User: The target is cytochrome c from Nitrospinota, and its site is mostly loops, with a little helix. The binder is a 67-residue minibinder.

Target: MKVLLWTVMVSVFAFPGGETGSVSQSPELLRVASGICPQPRKTERAPSGYLRRNNPLPASPENIARGKQLYQKEAKPTACKMCHGVRGNGNGRLAQRLVPAPRNFTCKETMNPLSDGQLFWIIKNGSRGTGMPEHKSTLSDKDIWQIIYYLKSFIH

Starting binder: MFLEELKKYKPGEKLENKDGNILYLFIQTGYYLFFYEDESSTDVYDPNGKLIKKKMTTKEVKKLLEQ

The two are predicted to dock like this:
């Protein structure tokens, strides 16, 4: 019947548009939640004597708890969580300034290729060219093995 | 001489500067990086120990390291 469409009001607003800054939601918060996975990495291969080592400690609650204490608080020179995150996702407080990003221990793709011996060697000696420091003078071998047990709890 | 002082620190070591700020030392690609704990900024020195910039932003640090 009537076909006059000419009077549209301007009630306009189109967009609540402020969301262009959806990135303004903190990228750091998003990284803490999930981390990078899959996470391609190149890791210096440990010497063969290290690669074949299995963790000599029992997988006991006490060893896992000590590993947690070292990881979250007591490891020197700096607690592991400062780079790898409280949740092991590679997004610790210092992570954004590290290249490459810290390993995400919750990511099976990056963790599955690593034997216990490879993990031990990297923690003890660090990873050249990265921000992962050596720990040979600051952590005992037992400390490192305890940390490794705790790291495996992040997978899932 | 300043470089010799820098070499006494271990990578990952927690430090306190004159202003009471907590910093973490990392060495990447030959640069000495002092990461501020409480803000996303970094004091950066070159391999010879010469100051490049104080309180470099995270974006600038990544650009420098990813050359």
């Amino acid at each position: 019947m009537k076909v006059l469409l000419w009077t549209v009001m301007v009630s306009v607003f189109a967009f609540p548009g402020g969301e262009t800054g959806s990135v303004s939601q903190s990228p750091e918060l998003l990284r803490v939640a999930s981390g990078i996975c899959p996470q391609p990495r190149k890791t210096e291969r440990a010497p063969s004597g290290y690669l074949r080592r299995n963790n000599p400690l029992p997988a006991s609650p006490e060893n896992i708890a000590r590993g947690k204490q070292l990881y979250q608080k007591e490891a020197k020179p700096t607690a592991c969580k400062m780079c790898h995150g409280v949740r092991g996702n590679g997004n610790g407080r210092l992570a954004q300034r590290l290249v490459p990003a810290p390993r995400n221990f919750t990511c099976k793709e990056t963790m599955n290729p690593l034997s216990d011996g490879q993990l031990f060697w990297i923690i003890k000696n660090g990873s050249r060219g990265t921000g992962m420091p050596e720990h040979k003078s600051t952590l005992s071998d037992k400390d490192i093995w305890q940390i490794i047990y705790y790291l495996k709890s992040f997978i899932h | 001489m300043f470089l010799e002082e820098l070499k006494k620190y271990k990578p990952g070591e927690k430090l306190e500067n004159k202003d009471g700020n907590i910093l973490y030392l990392f060495i990447q690609t030959g640069y000495y990086l002092f990461f501020y704990e409480d803000e996303s900024s970094t004091d950066v020195y070159d391999p010879n120990g010469k100051l490049i910039k104080k309180k470099m932003t995270t974006k600038e640090v990544k650009k420098l390291l990813e050359q």

How do they meet?

Advisor: Binder strand residues Y24, F26 and F35 cover a largely hydrophobic patch around target L94, while hydrogen bonds reach target R97 and V99. All structures and outcomes here are computed, not measured, with each effect drawn from comparing predicted interfaces.

User: Each trial is compared with the working design, the best so far. What's the likely effect of F35E?

Advisor: Likely a loss in binding. Binder F35 rests against target L94, R97 and L98, and with glutamate there is no reliable pose. A charged group probably suits those leucines poorly.

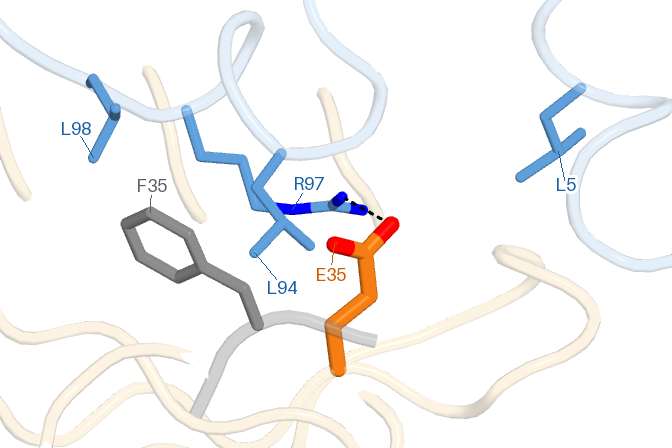
F35E beside target L94, R97 and L98, with the old side chain gray, the new one orange and target residues blue. Each close-up shows one of several predicted models, with close polar atoms joined by dashes; some don't hold up in repeat predictions, and the text doesn't count them.

User: Claim: K10H/Y24F and the working design bind about equally. True or false?

Advisor: False; the variant is predicted to bind worse. Binder K10 hydrogen-bonds to target S137, and binder Y24 touches target T78, M82 and L94. The variant cannot be placed confidently, and this trial doesn't separate the mutations.

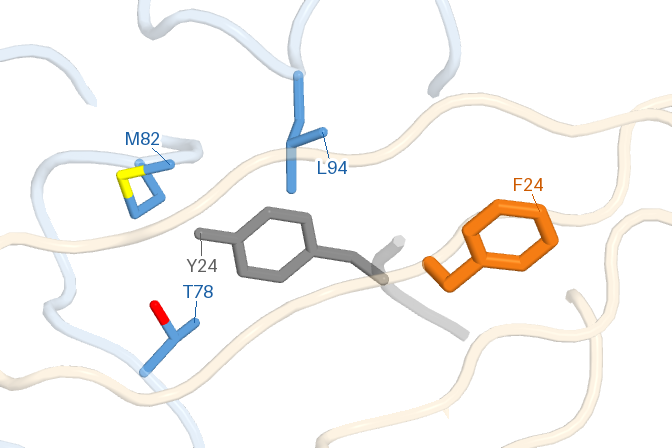
Y24F beside target T78, M82 and L94.

User: Does F35W/E37D bind less or more avidly?

Advisor: Less avidly, by prediction, with an uncertain pose. Tryptophan may crowd the target leucines, or the shorter aspartate may lose binder E37's contact with target R93.

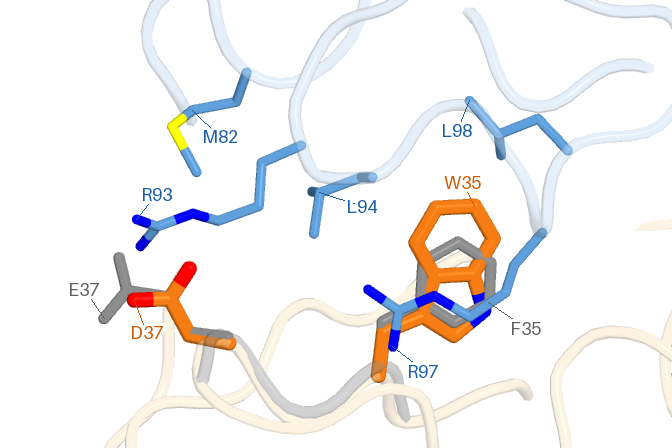
F35W/E37D laid onto the earlier pose, with target M82, R93, L94, R97 and L98.

User: If we make K10G, do we lose affinity?

Advisor: Yes, predicted affinity falls, and no dependable pose emerges. Glycine has no side chain to reach target S137 and may also loosen this binder loop.

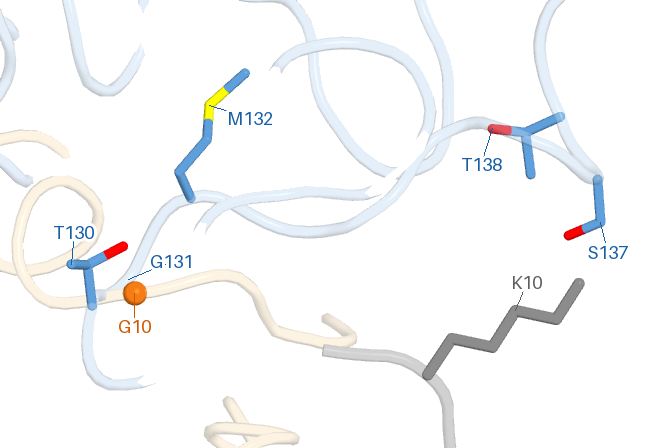
K10G laid onto the earlier pose, with target T130, G131 and S137.

User: Is F35S/Y36F a stronger binder?

Advisor: No, it's predicted to be weaker, with its placement unresolved. Binder Y36 bonds to target R97 through its own backbone, which phenylalanine retains. Losing hydrophobic bulk at 35 is therefore the likelier cause, though neither mutation is isolated.

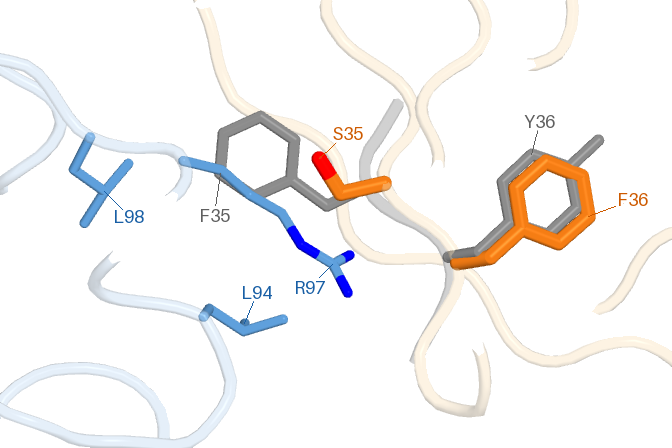
F35S/Y36F beside target L94, R97 and L98.

User: Label L25F/E39D as gain, loss or neutral for binding.

Advisor: A large predicted gain, and both mutations enter the working design. Binder strand position 25 has no lasting target contact before or after, and loop position 39 gives up its backbone hydrogen bond to target R97.

Elsewhere, binder Q28 gains a hydrogen bond to the target's R97 backbone and trades contact with target T130 for L98, while binder F26 leaves target C83. The binder may settle differently on the site, but neither mutation can be credited alone.

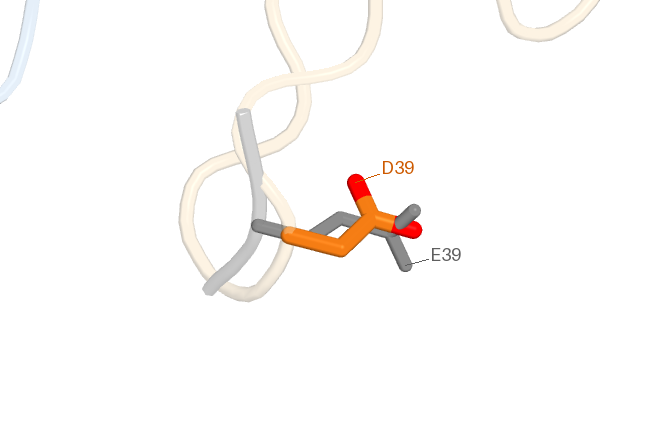
E39D, with the old binder laid onto the new pose and no target residue close enough to draw.

User: What's the likely effect of Q28K?

Advisor: Likely a large loss in binding. Binder Q28 hydrogen-bonds to the target backbone at R97 and V99 and touches L98; the variant has no trustworthy pose. Glutamine's amide both donates and accepts hydrogen bonds, so lysine, only a donor, probably cannot replace it.

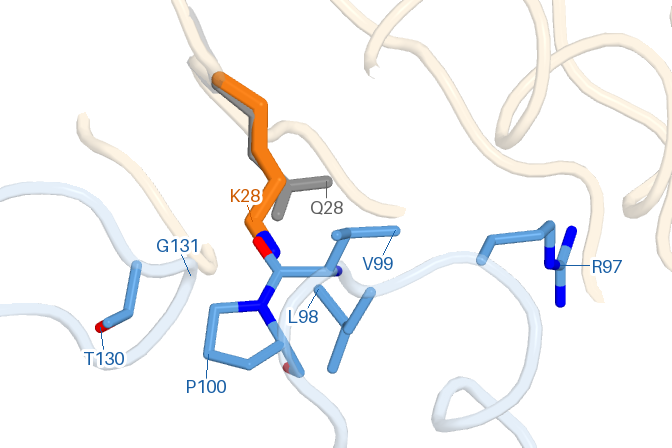
Q28K laid onto the earlier pose, with target R97, L98 and V99.

User: Claim: F26K and the working design bind about equally. True or false?

Advisor: False; predicted binding is far worse. Binder F26 lies against target L94, L98 and G131, and lysine leaves the pose in doubt. Burying a charge there is probably costly.

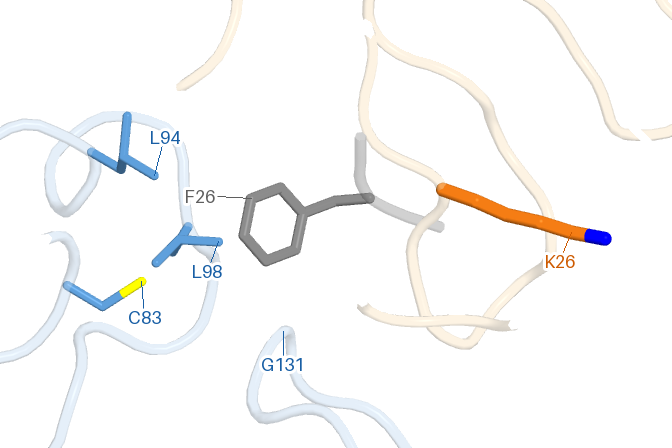
F26K laid onto the earlier pose, with target C83, L94, L98 and G131.

User: Does E66L bind less or more avidly?

Advisor: About equally, as modelled, so E66 stays. Either side chain on the binder's second helix touches target V99, suggesting that charge matters little here. Binder Q28 loses its bond to target R97 without evident cost.

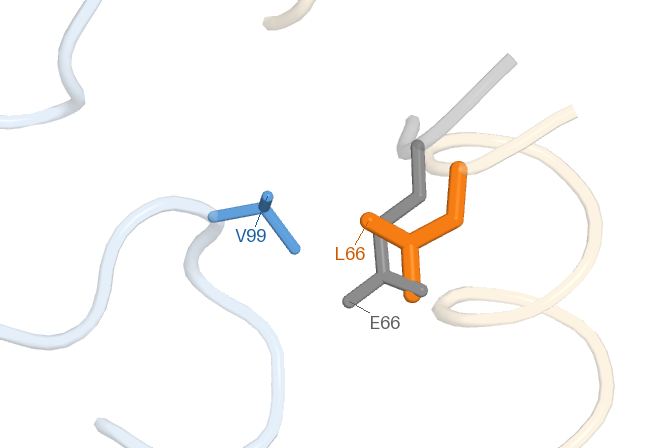
E66L beside target V99.

User: If we make T29R, do we lose affinity?

Advisor: No, we gain predicted affinity, and R29 joins the working design. Neither residue at this binder loop position steadily touches the target, so contacts don't explain the gain.

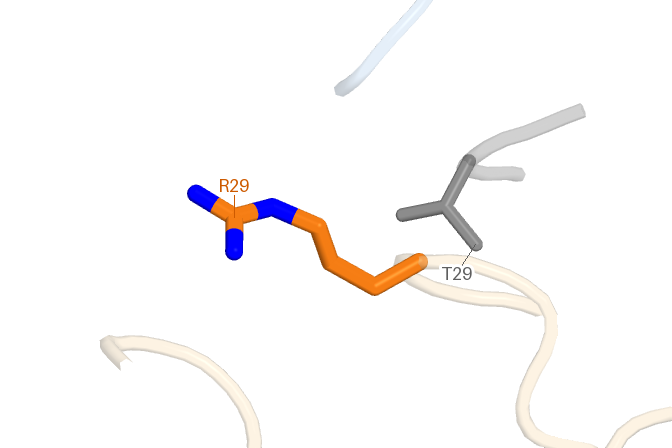
T29R, with no target residue close enough to draw.

User: Is L6I a stronger binder?

Advisor: No, it's expected to bind about as well, so L6 stays. These similar side chains in the binder's first helix both lack a persistent target contact.

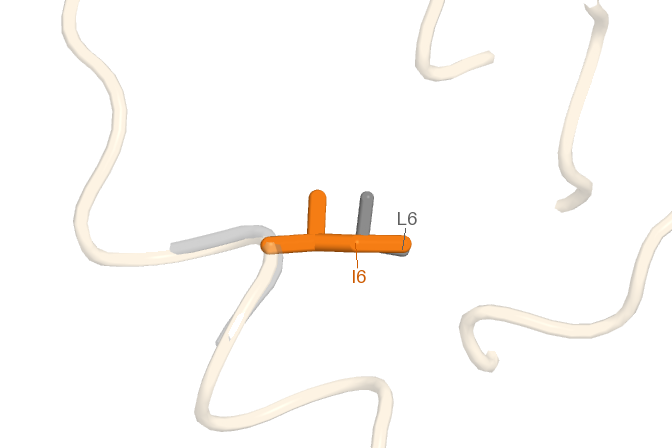
L6I, with no target residue near enough to show.

User: Label N17I as gain, loss or neutral.

Advisor: Neutral for predicted binding, and it isn't kept. This position on the binder's first strand has no consistent target partner, whether polar or hydrophobic.

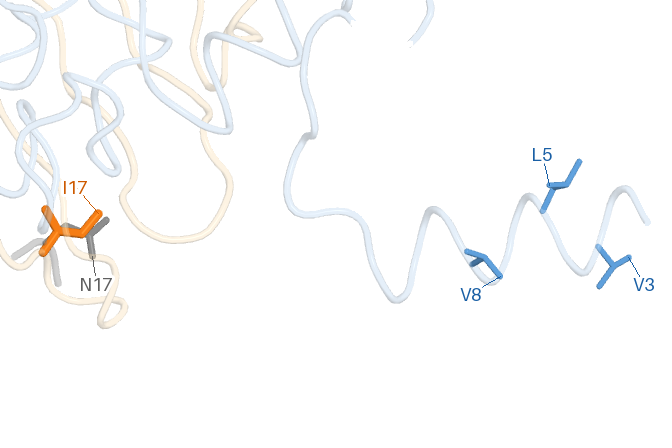
N17I with target V3, L5 and V8.

User: What's the likely effect of F35L?

Advisor: Likely a gain in binding, and it is carried forward. The pose shifts, and binder L35 keeps contact with target L94 and R97 but no longer reaches L98. Given the variants with glutamate, tryptophan and serine, a medium-sized hydrophobic side chain seems to fit best, even with fewer contacts.

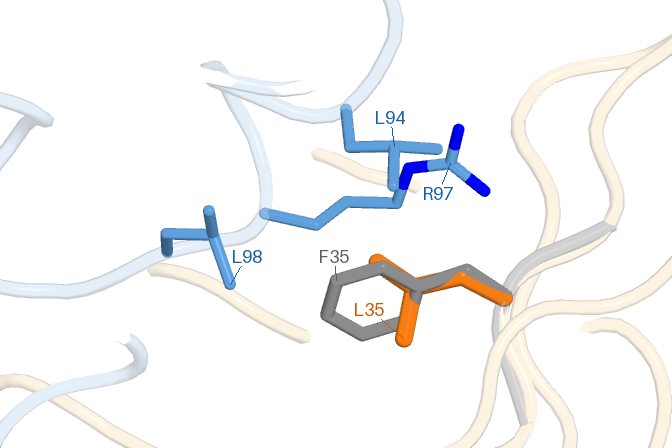
F35L, with the old binder laid onto the new pose, beside target L94, R97 and L98.

User: Claim: L23R and the working design bind about equally. True or false?

Advisor: True, according to the prediction, so L23 remains. Neither residue at this binder strand position engages the target steadily.

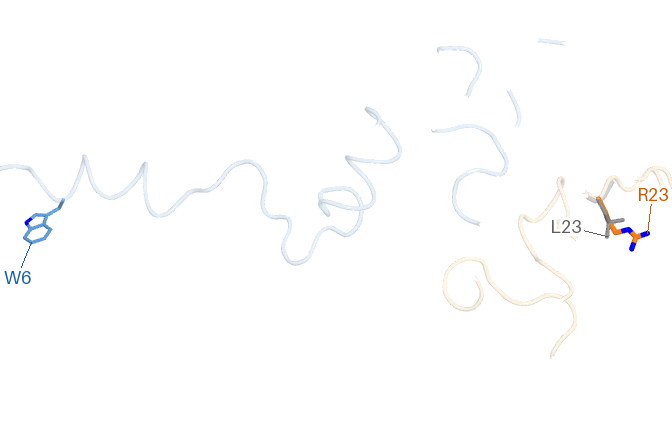
L23R with target W6.

User: Does Y24F alone bind less or more avidly?

Advisor: About equally, as computed, so Y24 stays. Both rings meet target T78, M82 and L94, so the hydroxyl looks dispensable. That points toward K10H in the earlier pair, although the working design has since changed.

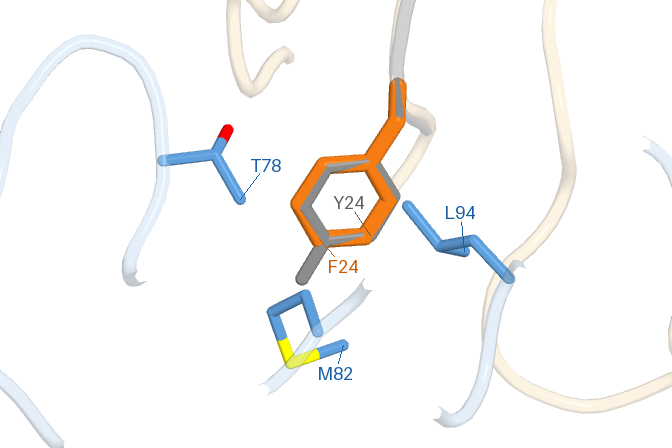
Y24F, with the old binder laid onto the new pose, beside target T78, M82 and L94.

User: If we make Y9V, do we lose affinity?

Advisor: Yes, modelled affinity falls, so Y9 is retained. Neither residue in this binder loop holds a target contact, but binder Q28 loses its bond to the target's R97 backbone. E66L loses that bond without penalty, so the contacts don't fully explain this result.

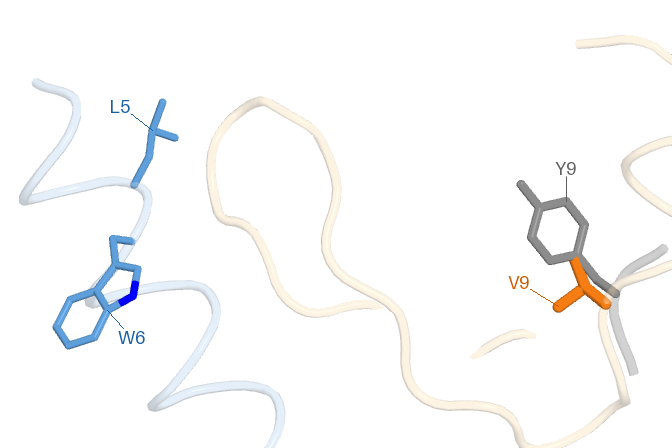
Y9V with target L5 and W6.

User: Which design ranks best overall?

Advisor: The one carrying L25F/T29R/F35L/E39D, predicted to bind far better than the start.

Its sequence: MFLEELKKYKPGEKLENKDGNILYFFIQRGYYLFLYEDDSSTDVYDPNGKLIKKKMTTKEVKKLLEQ

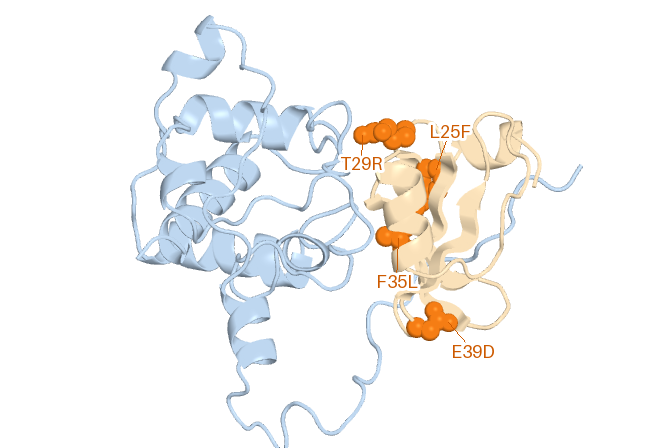
The whole final complex, with the target pale blue, the binder pale orange and side chains that differ from the start as orange spheres.

User: What does this target want from a binder?

Advisor: The predictions favor a hydrophobic strand face over target M82, L94 and L98, with tyrosine or phenylalanine at binder position 24, phenylalanine at 26 and leucine at 35. Beside it, they favor glutamine at 28, bonding to the target backbone at R97 and V99.

Around this core, binder backbone hydrogen bonds run from G12 to target T78, from E37 and D38 to target R93, and from Y36, S40 and S41 to target R97. The binder's second helix leans on target Q96, R97 and V99.

The predictions also favor keeping binder F25 with D39, along with R29, Y9 and K10, although none steadily contacts the target in the final complex. They disfavor lysine at 26 or 28, glutamate at 35 and, less certainly, a very small or very bulky side chain at 35.